The target was a RidA family protein from Actinomycetes. Its site consisted mostly of loops, where exposed hydrophobic side chains and backbone lay among acidic groups. The binder was an antibody Fv, numbered sequentially along each chain. Nothing here was measured: all structures and effects were predicted.

Target sequence: MTLPFSTYRRAGNLVFLSGDVGFDKNGELVAGGLAAETTQTLANIDTKLQDLGLGLADVVSLTCYVTDITDKATMDGAYLEAFQGLPLPTRTTIEVSALPAGLSLEITAVAFDTGR

Starting binder: VH: EVQLVESGPALVKPTQTLTLTCSFSGFSLDTDELIVSWIRQPPGKALEWLALILYLRGKNYITYSSSLKTRLTISKDTSKSQVVLTMTNMDPVDTATYYCARLIIGGSSNDRGFGLWGRGTLVTVSS VL: QPVLTQPPSASGTPGQRVTISCSGSSSNIGKMGVSWYQQVPGTAPKLLIYGNKKHHSGVPDRFSGSKSATSASLAISGLQSEDEADYYCAASDKGNPLLWVFGGGTKLTVL

Predicted structure:
């Protein structure tokens, strides 16, 4: 069954990715709460980018959706670890009333492809 | 009308593998964000959550009870409108009524509950 | 020890208010919404309350839910003989919205 949306779209040198969540390669939500989910979500984004010849270093903007903003410091810790040694993107973090399937975190990314 | 109906053997011998089927009518199993769960209840005892399967953005995702994870497999067959639970190495203590249920999700992250239940199917594990 | 602890029984007379508690922890009730179920013997459970206090379709207003810190309560006002049943709380656990636990259940007797 085809998805009702694209995994990514290019517009010039910009690459827009659909949102990602903290499921591992086995299809399980990672244990360890929001910190682990942040790490896994960013790893999933990186994997999608690597299929395009890109990586987290190429991410120029992130939007982070959480269902509990009081937990933001936990997300921030994992986020900074994932970007250690890399240029930091712009970032907005928003509390939403719900995410798909009752999940706690979703992150969307925009990357810039200098090699196009 | 949306309905869930459990089916499977009423009697299982110790060490055998139990296979239960939850049949759906009134909606597609490829409905985005659909969550279906298995829950059991030994006679006279409490409800125990076993497993769930989530359909999200074209993929199935699975969560199991931590204590029973090594014995459980949940899967989905959309062409037959069925969710299947397999439980290995059955023991008399696994005698229970087994329910399938659909999780409902409301407008906020805390608005979740099992809103639609099948009638249940009793599975007896003989000694 | 069950992850969510309920008293094993409760009782009341018609017209009284009865409360049923559900004690958990910061990894479940402290972070997650609580749902409550009624089970008449010999039948499947039915959802009463979700999101701590929201009524499922068709549930009378005399059922109400509340949550404080890591505990939740189901209150039944104007108790009726038909309310005699088993009552269960449930929540997600370990900070995982897809991992569920039920309380041990409370048998409510209407005297």
């Amino acid at each position: 069954m085809t998805l009702p949306f694209s995994t990514y779209r290019r517009a010039g040198n910009l690459v827009f990715l659909s949102g990602d969540v903290g499921f591992d390669k086995n299809g399980e939500l990672v244990a360890g709460g929001l910190a682990a989910e942040t790490t896994q979500t960013l790893a999933n984004i990186d994997t999608k980018l690597q299929d395009l010849g890109l990586g987290l270093a190429d991410v120029v903007s992130l939007t982070c959706y959480v269902t509990d903003i009081t937990d933001k410091a936990t997300m921030d810790g994992a986020y900074l670890e994932a970007f250690q040694g890399l240029p930091l993107p712009t970032r907005t973090t928003i509390e939403v009333s719900a995410l798909p399937a009752g999940l706690s975190l979703e992150i969307t990314a925009v990357a810039f492809d200098t090699g196009r | 009308e949306v309905q869930l109906v459990e089916s499977g053997p009423a009697l299982v011998k110790p060490t055998q593998t139990l296979t239960l089927t939850c049949s759906f009518s009134g909606f597609s199993l490829d409905t985005d964000e659909l969550i279906v769960s298995w829950i059991r209840q030994p006679p006279g005892k409490a409800l125990e959550w076993l497993a769930l399967i989530l359909y999200l953005r074209g993929k199935n995702y699975i969560t199991y009870s931590s204590s029973l994870k090594t014995r459980l497999t949940i899967s989905k067959d959309t062409s037959k409108s069925q969710v299947v639970l397999t439980m290995t190495n059955m023991d008399p203590v696994d005698t229970a009524t087994y329910y399938c249920a659909r999780l409902i999700i409301g407008g906020s992250s805390n608005d979740r509950g099992f809103g639609l239940w099948g009638r249940g199917t009793l599975v007896t594990v003989s000694s | 020890q069950p992850v969510l602890t309920q008293p094993p029984s409760a009782s009341g007379t018609p017209g009284q208010r009865v409360t049923i508690s559900c004690s958990g922890s910061s990894s479940n009730i402290g972070k997650m919404g609580v749902s409550w179920y009624q089970q008449v013997p010999g039948t499947a459970p039915k959802l009463l309350i979700y999101g701590n206090k929201k009524h499922h379709s068709g549930v009378p207003d005399r059922f109400s839910g509340s949550k404080s810190a890591t505990s939740a309560s189901l209150a039944i006002s104007g108790l009726q003989s038909e309310d005699e049943a088993d009552y269960y709380c449930a929540a997600s656990d370990k900070g995982n919205p897809l991992l569920w636990v039920f309380g041990g259940g409370t048998k409510l007797t209407v005297l």

The starting binder served as the current lead until a design surpassed it. The first design was light P97->Y + light L98->P. In CDR-L3, the proline had rested on target L29, G102 and L103, and the leucine on target F23 and L103. The predicted outcome was a large loss of affinity, with no reliable pose. Adding a bulky ring and moving the proline may have distorted the loop.

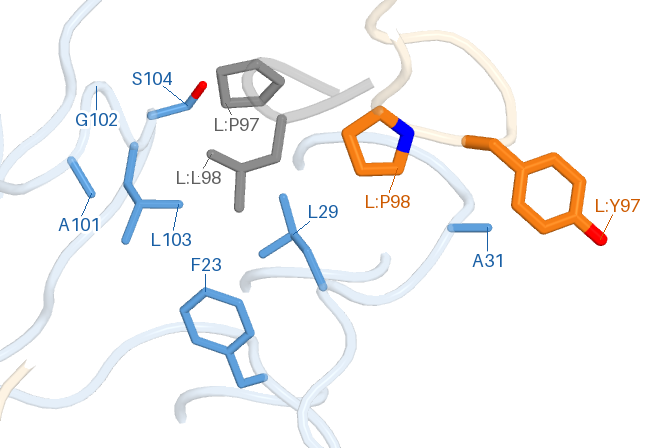
Light P97->Y + light L98->P overlaid on the earlier pose near target F23, L29 and L103, with old side chains gray, new ones orange and target residues blue. The close-ups each come from a single predicted structure, whose polar contacts are dashed; the description keeps to bonds found in a majority of the models.

Heavy L56->F + heavy G107->P replaced a CDR-H2 leucine that grazed target F23, P100 and L103, and a CDR-H3 glycine whose backbone hydrogen-bonded to target S97. In the model, the pair strongly disfavored binding, and its placement was uncertain. Proline restricts the backbone and lacks an amide hydrogen, though crowding by phenylalanine was also possible.

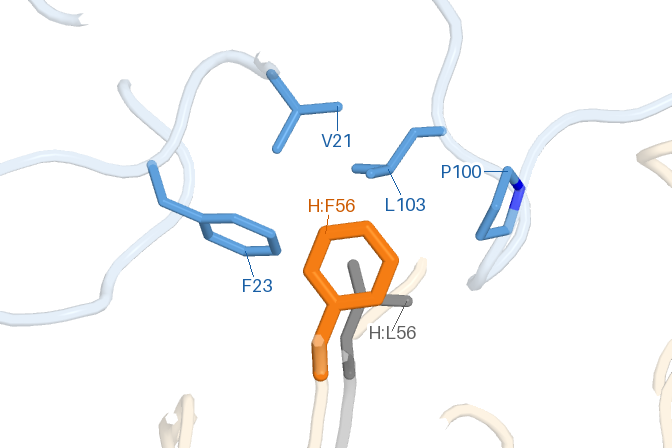
Heavy L56->F beside target F23, P100 and L103.

Heavy S108->T added a methyl group to a CDR-H3 serine lying against target S97. It seemed to leave predicted affinity about intact. The threonine only brushed target S97 and A98, and heavy L54 lost contact with target F23. The methyl was apparently tolerated without adding anything, and the design was set aside.

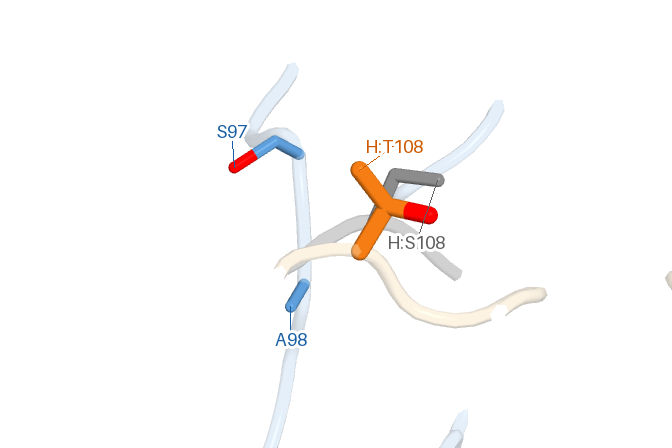
Heavy S108->T beside target S97 and A98.

Heavy L54->I altered a CDR-H2 leucine that met target F23 and A101. Per the model, it probably impaired recognition. Isoleucine kept A101 but missed F23, perhaps because it branches nearer the backbone. The previous design had lost that same contact without penalty, so this was at most a partial explanation.

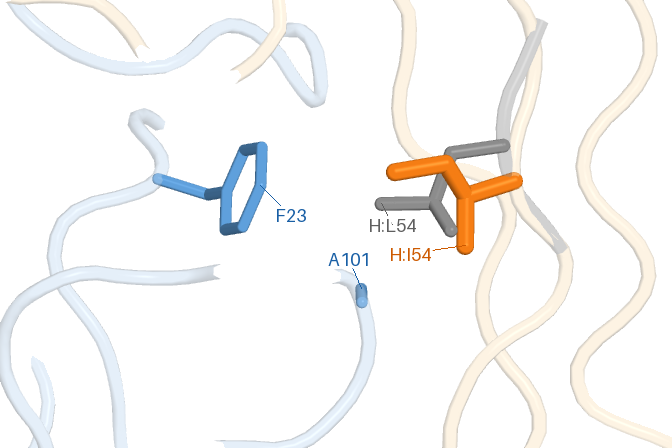
Heavy L54->I with target F23 and A101.

Next came heavy E33->N + heavy Y55->Q. The CDR-H1 glutamate had lain against target P100 and hydrogen-bonded to the backbone of target A101, while the tyrosine skimmed target M1. The variant showed greatly reduced computed binding and no trustworthy pose. Asparagine may have been too short to reach that backbone, but the tyrosine could also have supported CDR-H2.

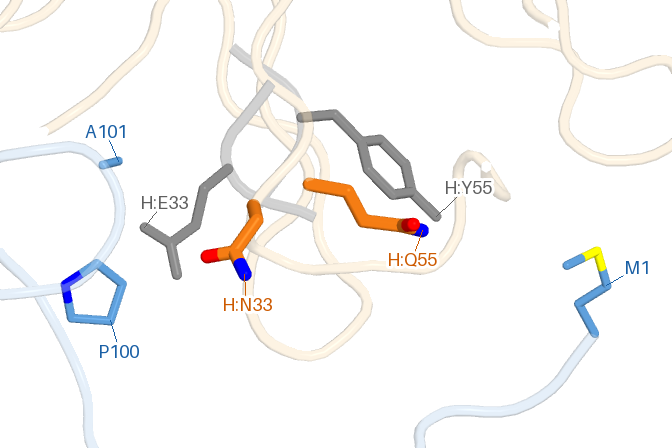
Heavy E33->N + heavy Y55->Q near target M1, P100 and A101.

Heavy Y61->N + heavy G107->M removed a CDR-H2 ring covering target F23 and G27, along with the glycine bonded to target S97. A large loss of affinity was predicted, and the complex could not be modelled with confidence. Asparagine offers little hydrophobic surface, and methionine may not have fitted where glycine sat; either could have been responsible.

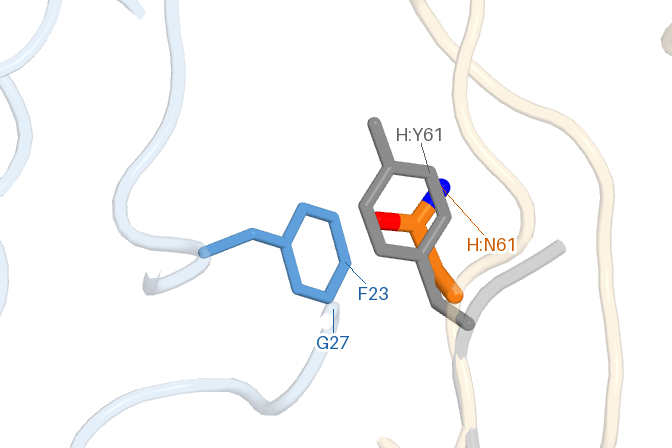
Heavy Y61->N beside target F23 and G27.

Heavy R57->S shortened a CDR-H2 arginine that leaned on target F5 and formed a salt bridge with target E106, on a strand. This replacement alone strongly disfavored predicted binding and left no dependable pose. Serine has neither the reach nor the charge of arginine, which suggested that this combination anchored the interface.

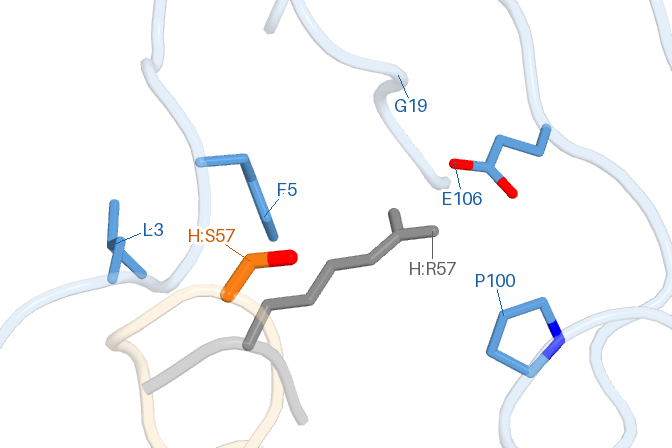
Heavy R57->S with target F5 and E106.

Heavy S109->L + heavy R112->Q lay in CDR-H3. The serine had touched target T67 and made a backbone-to-backbone hydrogen bond with target S97; the arginine only approached target G102. Together they seemed to diminish modelled affinity sharply, leaving the pose unresolved. Leucine may have crowded the backbone pairing, or the lost positive charge may have mattered at this acidic site.

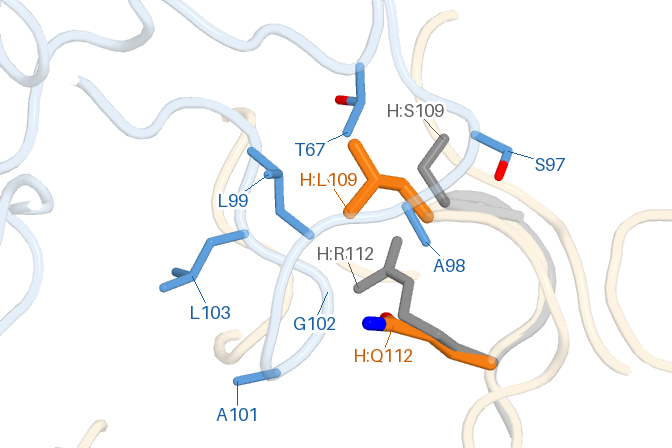
Heavy S109->L + heavy R112->Q overlaid on the earlier pose near target T67, S97 and G102.

Light N96->H replaced a CDR-L3 asparagine in faint contact with target L29. Per the model, it probably enhanced recognition by a wide margin. Histidine hydrogen-bonded to the backbone of target L29 and lay against L29 and A31. Nearby, light G95 gained a backbone bond to target G33, and light L98 reached target L29. A ring offering both a flat face and polar nitrogens plausibly suited this mix of backbone and hydrophobic surface. The design became the current lead.

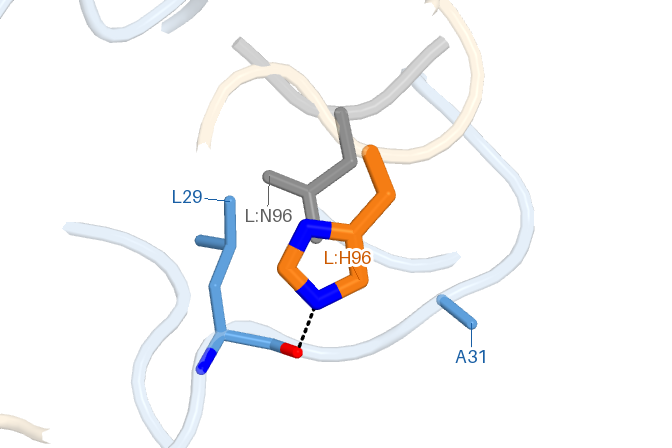
Light N96->H with target L29 and A31.

Heavy D30->R + light K94->E reversed two charges. The aspartate had grazed target M1, while the lysine formed salt bridges with target D68 and D71 in the current lead. The variant showed much weaker predicted binding, without a credible pose. Repulsion between glutamate and those aspartates was a likely cause, although the heavy replacement was never tested alone.

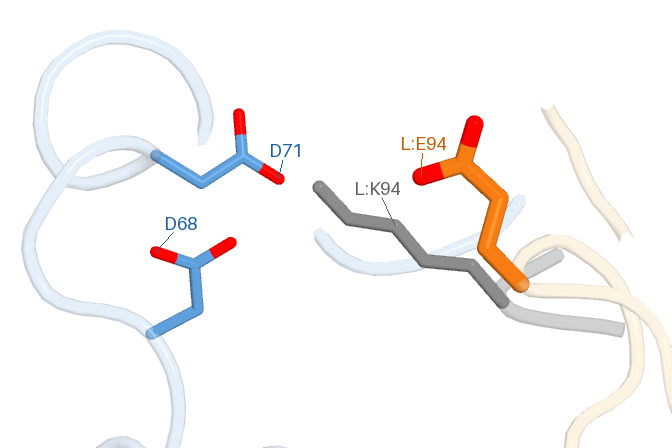
Light K94->E with target D68 and D71.

Heavy I105->K put a charge in place of a CDR-H3 isoleucine resting on target A101. The predicted outcome was a gain of affinity. Lysine made no lasting contact with the target; heavy L56 settled on target P100, and light L98 left target L103. These shifts did not explain the gain, though longer-range attraction to the acidic target was possible. The replacement was carried into the current lead.

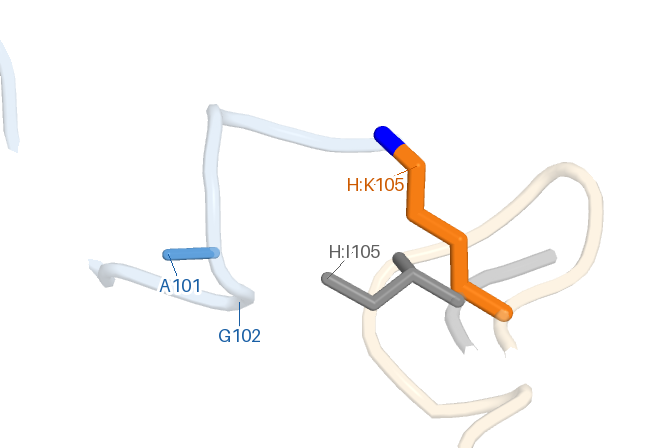
Heavy I105->K near target A101 and G102.

Light G95->Y + light P97->I replaced the glycine paired with the backbone of target G33 and the proline touching target L29 and G102. The combination favored binding in the model. Tyrosine lay against target G32, and its backbone bonded to both G32 and G33, while isoleucine bridged target L29 and L103. Heavy S109 regained target T67, whereas heavy L56 left target P100 and light K94 lost its bridge to target D68. Glycines leave room for a ring, and leucines suit an aliphatic partner, so both replacements may have helped. Both joined the current lead.

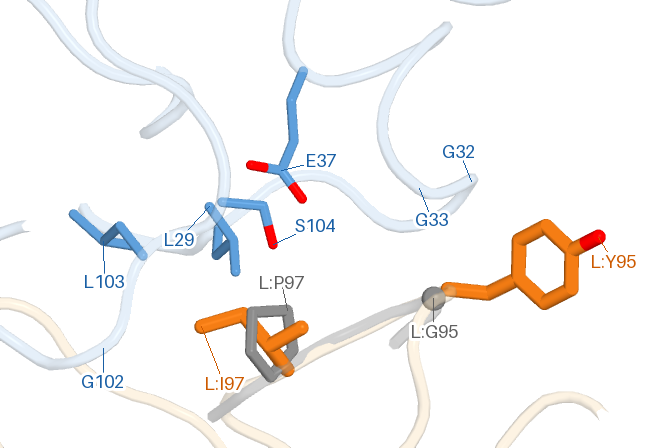
Light G95->Y + light P97->I among target L29, G32, G33 and L103.

Heavy L54->D + light K94->M changed the leucine on target F23 and A101 and a lysine now only loosely near target G33 and D71. The pair seemed to diminish computed affinity severely, and no convincing pose emerged. Burying a carboxylate against hydrophobic residues would be costly, and removing the lysine's charge may have added to the loss.

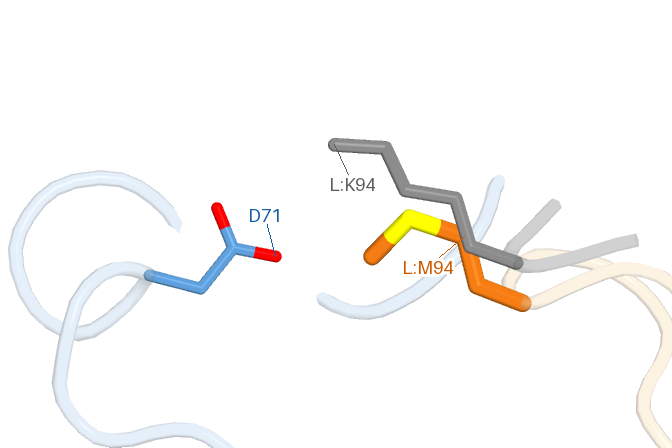
Light K94->M overlaid on the earlier pose near target D71.

Heavy L56->V + light Y95->F trimmed the leucine at the fringe of target F23, P100 and L103, and took the hydroxyl from the tyrosine on target G32. Per the model, this probably impaired recognition greatly. Phenylalanine kept the backbone bonds but lay on target G33, and valine made no steady contact. Heavy L54 lost target F23, while light I97 gained target S104. Such modest changes did not account for so large a loss.

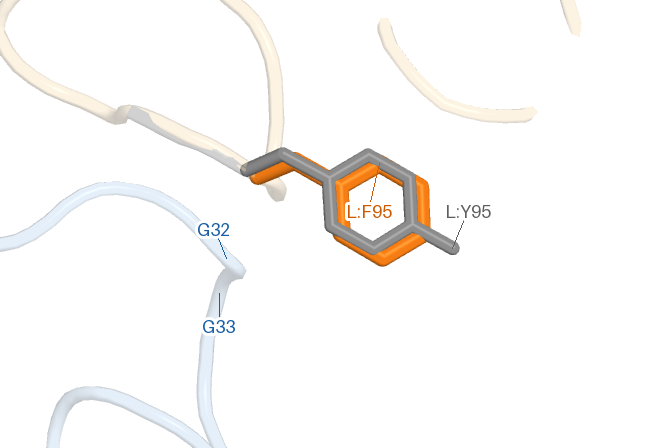
Light Y95->F with target G32 and G33.

Light L98->A cut back the leucine spanning target F23 and L29. The variant showed reduced predicted binding. Alanine scarcely reached L29 and no longer met F23, and a new contact between heavy L56 and target A101 did not compensate. This hydrophobic patch apparently needed a longer side chain to cover it.

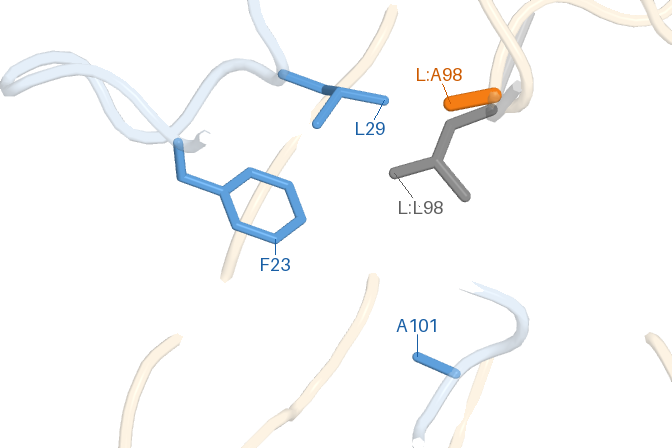
Light L98->A near target F23 and L29.

Heavy S109->I + light I97->P enlarged the serine on target T67 and S97, and restored proline where isoleucine had bridged target L29 and L103. The prediction was a large loss of affinity. Heavy I109 kept the backbone bond to target S97 but traded T67 for G102, and heavy G107 regained its bond to S97. The proline held only target L29. Lost hydrophobic cover and extra bulk in CDR-H3 were both plausible causes.

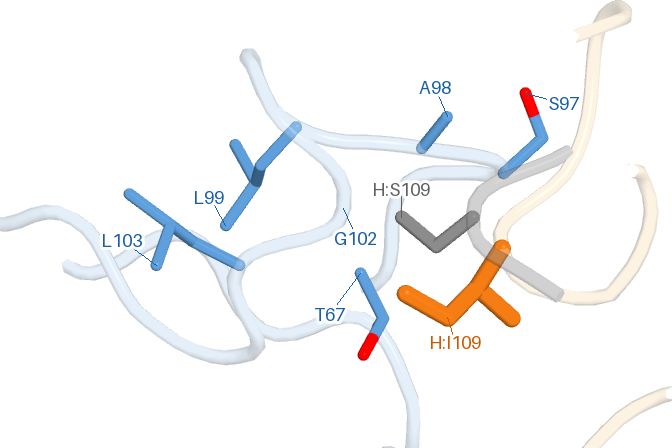
Heavy S109->I among target T67, S97 and G102.

The best design overall carried heavy I105->K + light G95->Y + light N96->H + light P97->I. It was predicted to bind far better than the starting binder, with a confidently modelled interface.

Final binder: VH: EVQLVESGPALVKPTQTLTLTCSFSGFSLDTDELIVSWIRQPPGKALEWLALILYLRGKNYITYSSSLKTRLTISKDTSKSQVVLTMTNMDPVDTATYYCARLIKGGSSNDRGFGLWGRGTLVTVSS VL: QPVLTQPPSASGTPGQRVTISCSGSSSNIGKMGVSWYQQVPGTAPKLLIYGNKKHHSGVPDRFSGSKSATSASLAISGLQSEDEADYYCAASDKYHILLWVFGGGTKLTVL

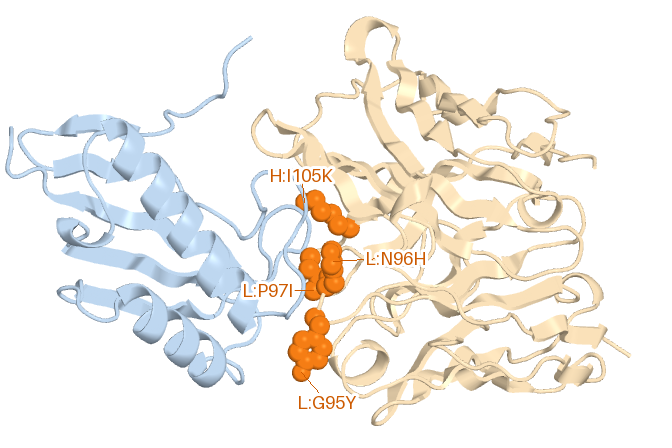
The whole final complex, with the target pale blue, the binder pale orange and side chains that differ from the start as orange spheres.

The predictions favored a CDR-L3 fitted to the target loop from L29 to G33, with histidine at light 96 bonding to backbone and leucine at light 98 covering target F23 and L29. Tyrosine at light 95 and isoleucine at light 97 helped as a pair. On the heavy chain, they favored arginine at 57 for target F5 and E106, leucine at 54 for target F23 and A101, and, for unclear reasons, lysine at 105.

Heavy E33, Y61 and S109 also carried the interface, though they were replaced only in pairs. Heavy I62 bonded to the backbone of target G27, while heavy K69 and light K31 bridged to target E28 and D68; none of these was varied. The predictions argued against shortening heavy R57 or light L98 and, less certainly, against acidic residues facing the target's aspartates or hydrophobic patch, and added bulk at heavy 107 or 109.